# Side-chain chemistry at a nanobody interface with ribosomal protein uS8

A surface that mixes exposed hydrophobic side chains, charged residues and open loop backbone poses a chemical problem: a binder must cover the nonpolar parts without stranding polar groups away from water. The target here is the small ribosomal subunit protein uS8 of Caldicellulosiruptor bescii, and the binder is a nanobody. None of these designs has been made or assayed, so all structures and outcomes are predictions.

Target sequence: MYVIDPIADMLTRIRNANNARHEIVDIPASKMKKAIAQILLEEGFIKDYEIIDDGKNGIIRIRLKYGPNKERAITGLKRISKPGRRVYAGKDELPRVLGGLGIAIISTSKGIMTDKKARKEGVGGEVLCYVW

Starting nanobody: QVQLVESGGGLVQAGGSLRLSCAASGFTLSDLFMYWYRQAPGKEREWVAAIRSGLLIKRYADSVKGRFTISRDNAKNTVYLQMNSLKPEDTAVYYCNVAEIRGFEIIKQYWGQGTQVTVSA

Numbering is sequential along each chain and follows no antibody scheme. All edits are to the binder, and each design is built on and compared with the running best, initially the starting nanobody.

## The aromatic patch and the CDR2 face

Design 1 changes G to S at position 54 in CDR2 and F to Y at position 104 in CDR3. It ranks better and becomes the running best. S54 rests against target E71, which glycine only grazes. Y104 keeps the ring contacts with target strand residues K78, Y130 and W132, and adds a hydrogen bond to K78. Either gain could contribute.

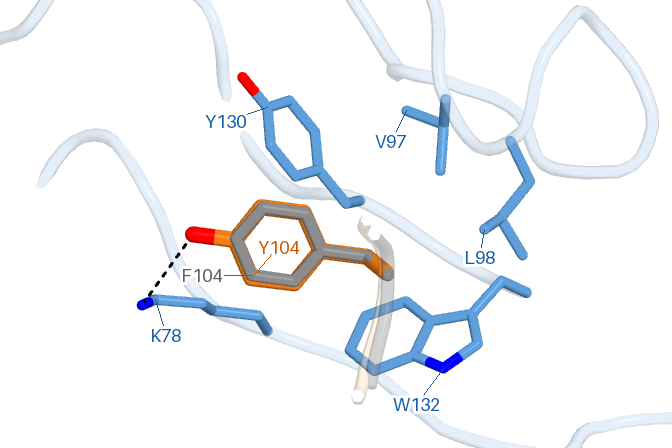
F to Y at position 104, with the old side chain gray, the new one orange, and target residues including K78, Y130 and W132 blue. Each close-up shows one of several predicted models, with close polar atoms joined by dashes; some don't hold up in repeat predictions, and the text doesn't count them.

Design 2, with S to R at position 54 and R to T at position 59 in CDR2, ranks far worse. R54 adds a backbone hydrogen bond to target E71. Threonine keeps a bond to the target G100 backbone but gives up arginine's salt bridge and hydrogen bond with target E43, and its packing on E43 and L101. These losses plausibly outweigh the gain.

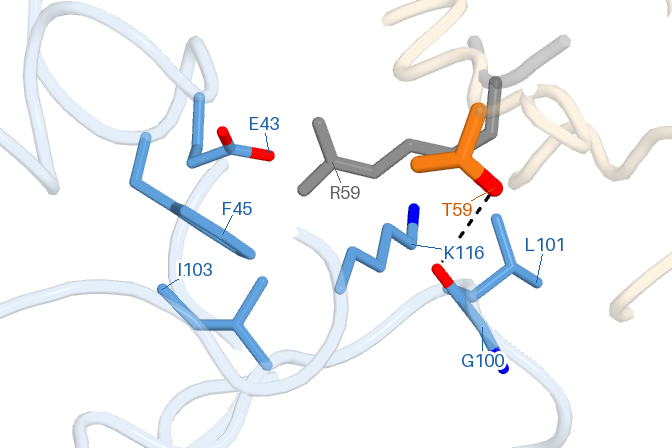
R to T at position 59, beside target E43, G100 and L101.

Design 3 pairs S to H at position 54 with I to W at position 57 in CDR2, and is expected to hurt. Histidine still meets target E71, while tryptophan extends the contact with target F45 to L101. Binder L56 loses its backbone hydrogen bond to target K65, suggesting that the larger rings shift the loop.

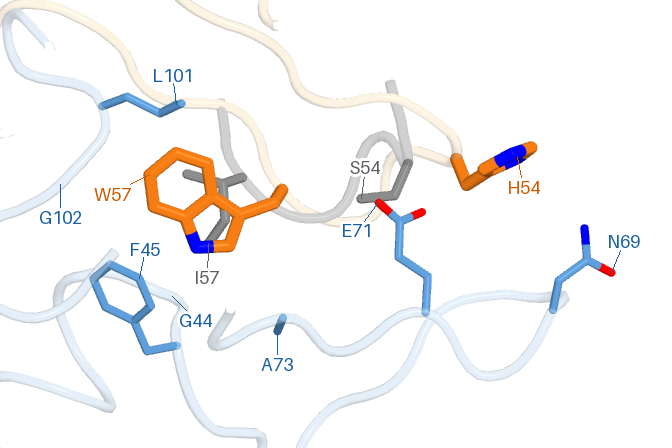
I to W at position 57 and S to H at position 54, near target F45, E71 and L101.

## The leucine loop and its neighbors

In design 4, Y to F at position 35 in CDR1 accompanies A to V at position 50 in CDR2. The pair ranks worse. Valine touches target L101 as alanine does. F35 lies against target L98 and G99 but lacks the hydroxyl to bond with the L98 backbone, an interaction that nonpolar contact may not replace.

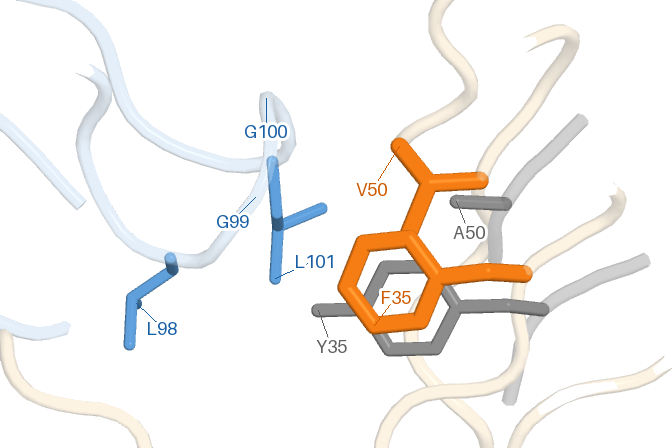
Y to F at position 35 and A to V at position 50, along target L98 to L101.

Design 5 introduces I to Y at position 57 and, in CDR3, I to W at position 101, and ranks far worse. Y57 keeps target F45 and adds packing and a hydrogen bond at A73, while W101 stays on target L98. However, binder S54 leaves target E71, and binder L56 loses its bond to target K65. The extra bulk may disturb the fit.

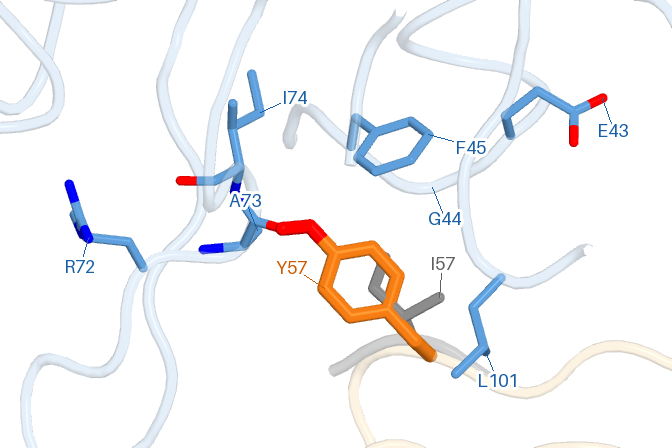
I to Y at position 57, near target F45 and A73.

Design 6 makes two CDR3 edits, I to A at position 101 and Q to R at position 109. They are expected to help and are carried forward. Alanine nearly withdraws from target L98, and arginine brushes target G99 where glutamine has no lasting contact. Binder Y104 gains a backbone-to-backbone hydrogen bond with target L98, perhaps because CDR3 has room to settle. Binder L56 loses its bond to target K65 here too, so that loss alone cannot explain the earlier setbacks.

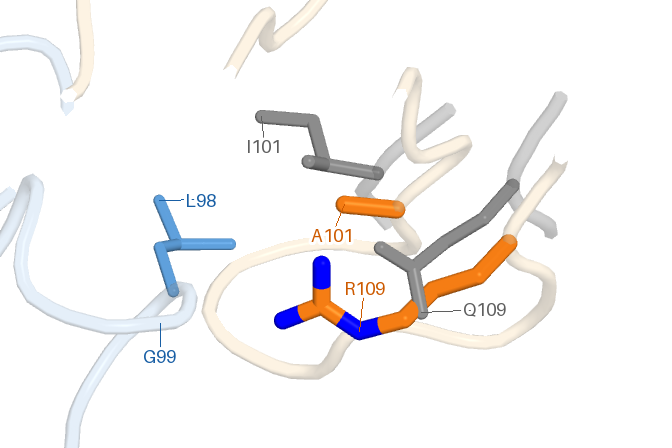
I to A at position 101 and Q to R at position 109, by target L98 and G99.

With I to K at position 57 and G to Y at position 103 in CDR3, design 7 ranks far worse. Y103 turns a faint contact with target W132 into packing and a backbone hydrogen bond. K57 still meets target F45, but binder R59 loses its salt bridge to target E43 and its bond to G100. A positive charge so near the arginine may displace it.

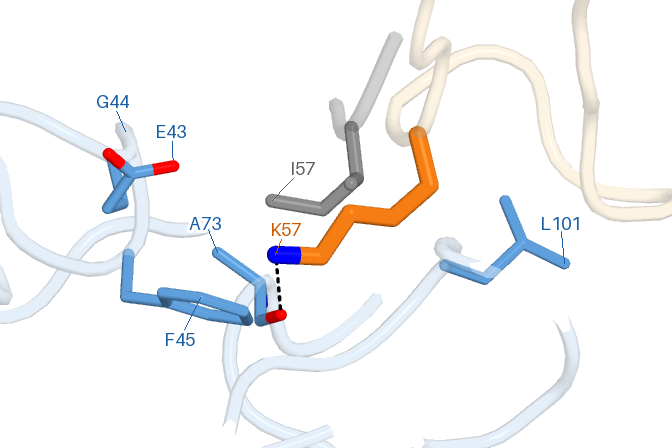
I to K at position 57, near target E43 and F45.

Design 8 changes A to R at position 50 and R to L at position 52 in CDR2, and is expected to hurt greatly. R50 reaches beyond target L101 to bond with the G99 and G100 backbone, while L52 trades a hydrogen bond to target T75 for packing on L101. Binder R59 stops packing on target E43. Accommodating a large charged group in alanine's space may cost more than the new bonds return.

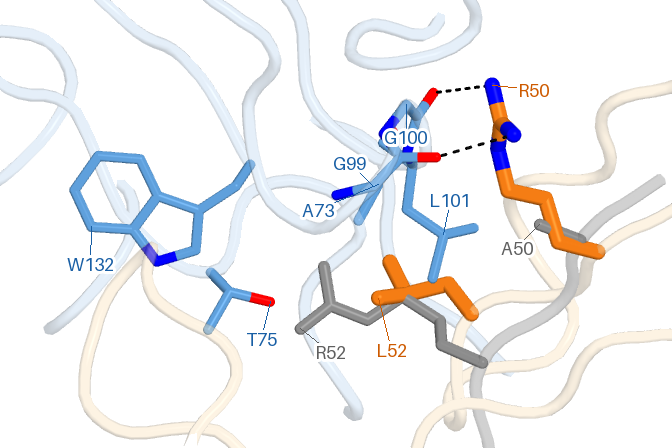
R to L at position 52 and A to R at position 50, with target T75, G99, G100 and L101.

## The CDR3 tip and the CDR1 aromatics

Design 9 combines G to P at position 103 with Y to G at position 104 and ranks far worse. Proline packs against target W132, but G104 only skims the surface, giving up tyrosine's packing on target K78, Y130 and W132 and its hydrogen bonds. Loss of the ring is a likely cause, although proline may also distort the loop.

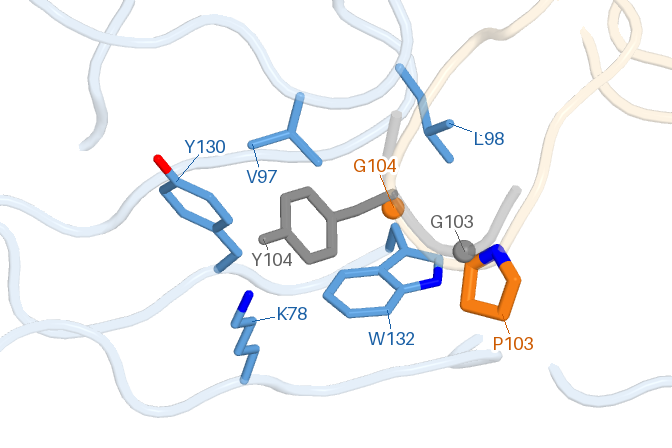
Y to G at position 104 and G to P at position 103, by target K78, Y130 and W132.

Design 10 edits all three loops: F to Y at position 33, Y to F at position 35, S to V at position 54 and I to R at position 106. It ranks far worse. Beforehand, binder F33, Y35 and I106 all contact target L98, a leucine that would suit arginine poorly. The variant cannot be placed reliably on the target, so no new contacts explain the result.

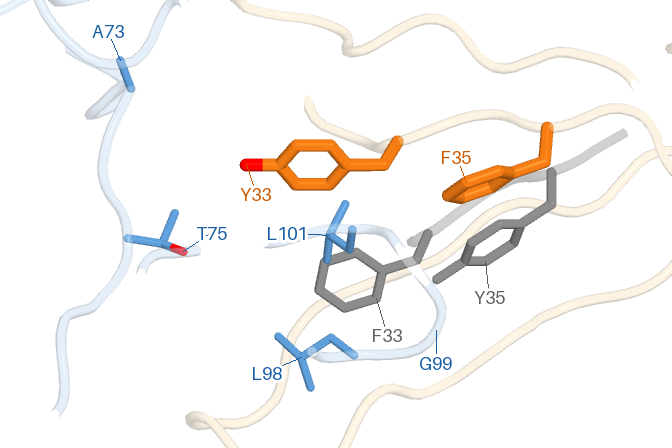
Y to F at position 35 and F to Y at position 33, near target L98 and L101.

Design 11 carries S to R at position 30 and F to Y at position 33 in CDR1, plus R to N at position 52 and S to N at position 54. It ranks better and becomes the running best. Position 30 makes no stable contact either way, and Y33 stays on target L98 and L101. N52 exchanges target T75 for L101, while N54 packs against target E71 and bonds to the R72 backbone. Short amides may suit these loops, but no edit is isolated.

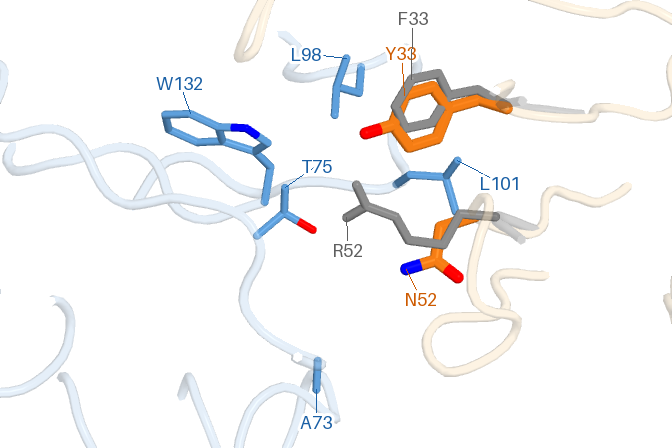
R to N at position 52 and F to Y at position 33, with target T75, L98 and L101.

Design 12 changes Y to R at position 35, R to T at position 59, Y to H at position 104 and R to Y at position 109. The set is expected to hurt substantially. R35 loses the bond to the target L98 backbone, and T59 loses the salt bridge to target E43 and the surrounding hydrogen bonds. H104 gains a backbone bond to target L98 but leaves K78, and Y109 makes no lasting contact. Several anchors appear to weaken together.

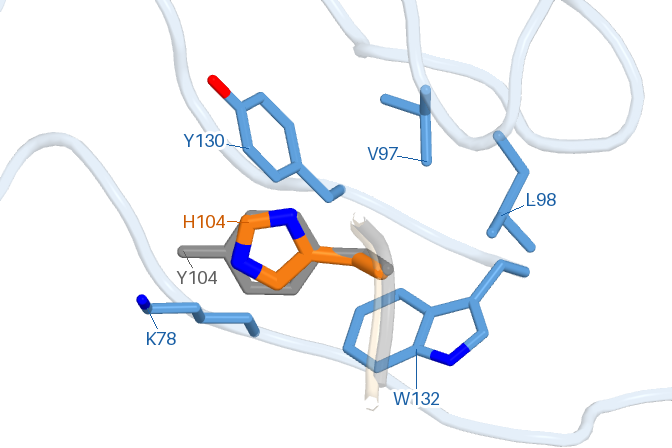
Y to H at position 104, among target K78, L98, Y130 and W132.

Design 13 has N to T at position 52, G to P at position 103, Y to N at position 104 and I to A at position 106, and ranks far worse. The replaced residues contact target L101, L98 and the patch around W132. Shrinking CDR3's nonpolar surface may matter, but the new binding geometry is too uncertain to interpret.

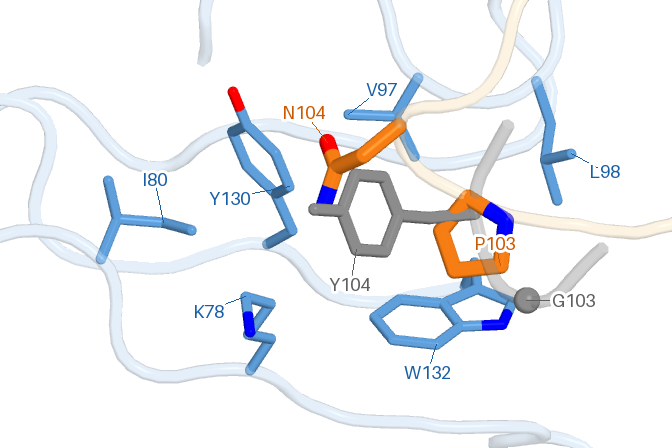
Y to N at position 104 and G to P at position 103, laid onto the earlier design's pose near target K78, Y130 and W132.

## The CDR2 turn and the interface rim

In design 14, the edits are Y to R at position 35, N to R at position 54, L to Y at position 56 and R to K at position 109. The result ranks far worse. R35 and R54 forfeit hydrogen bonds to the target backbone at L98 and R72, respectively. Y56 keeps target G67 and E71 but loses Y66 and A73, and K109 no longer grazes target G99. Poorer pairing with the target's loops is a plausible cause.

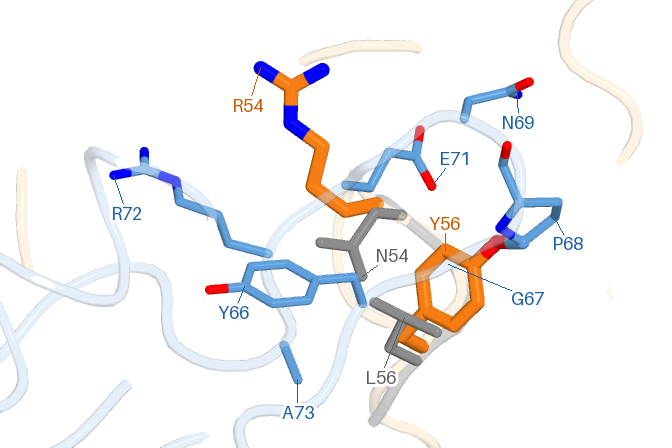
L to Y at position 56 and N to R at position 54, beside target Y66, G67, E71 and R72.

Design 15 changes L to K at position 32 in CDR1 and S to P at position 53 in CDR2. It is expected to help, and both edits are kept. Neither position holds a target contact before or after, and binder L56 loses target Y66, so contacts do not explain the gain. Proline might stiffen the turn, and lysine might suit exposure to water.

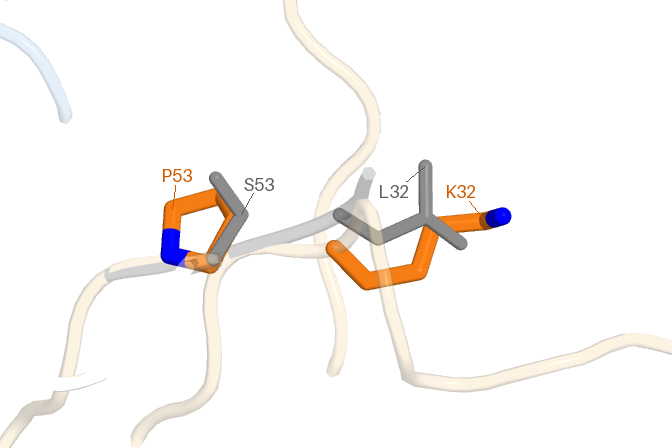
L to K at position 32 and S to P at position 53, with no target residue close enough to draw.

Design 16, with Y to F at position 33 and I to L at position 57, ranks worse. F33 retains target L98 and L101, and L57 retains target F45. Elsewhere, binder Y35 loses packing on target L98 and binder R59 loses its bond to target G100, although binder Y104 bonds to target K78. Even conservative edits seem able to unsettle their neighbors.

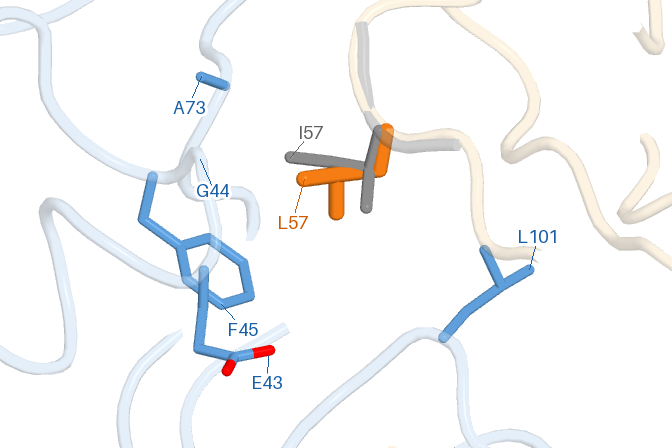
I to L at position 57, near target F45 and L101.

## The whole interface

Design 15 is the best overall. It ranks far better than the start, has a confidently predicted interface, and accumulates the edits of designs 1, 6, 11 and 15.

Final nanobody: QVQLVESGGGLVQAGGSLRLSCAASGFTLRDKYMYWYRQAPGKEREWVAAINPNLLIKRYADSVKGRFTISRDNAKNTVYLQMNSLKPEDTAVYYCNVAEARGYEIIKRYWGQGTQVTVSA

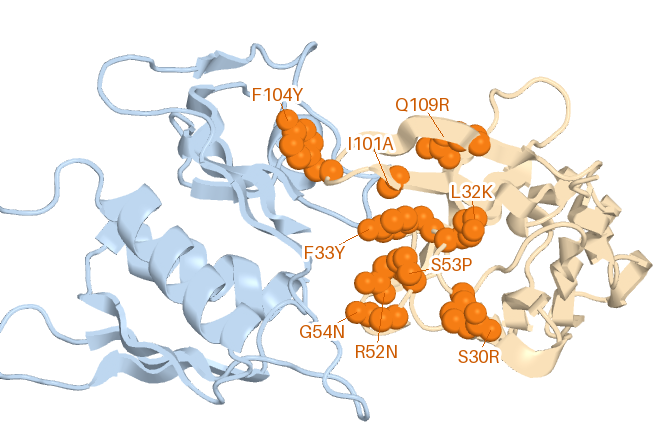
The final complex, with the target pale blue, the binder pale orange, and side chains that differ from the start as orange spheres.

The predictions favor covering target L98 and L101 with binder Y33, Y35, a small A50 and a nonpolar I106, with the Y35 hydroxyl bonded to the target backbone. They favor arginine at 59 for target E43 and nearby backbone, and tyrosine at 104, following glycine at 103, for target K78, Y130 and W132. In CDR2 they prefer asparagines at 52 and 54, leucine at 56, and isoleucine at 57 against target F45.

Because edits always come in groups, individual preferences remain inferences. On that basis, the predictions argue against replacing binder Y35 or R59, removing the ring at 104, putting arginine at 50, or adding bulk or charge at 57, even when such edits create new contacts.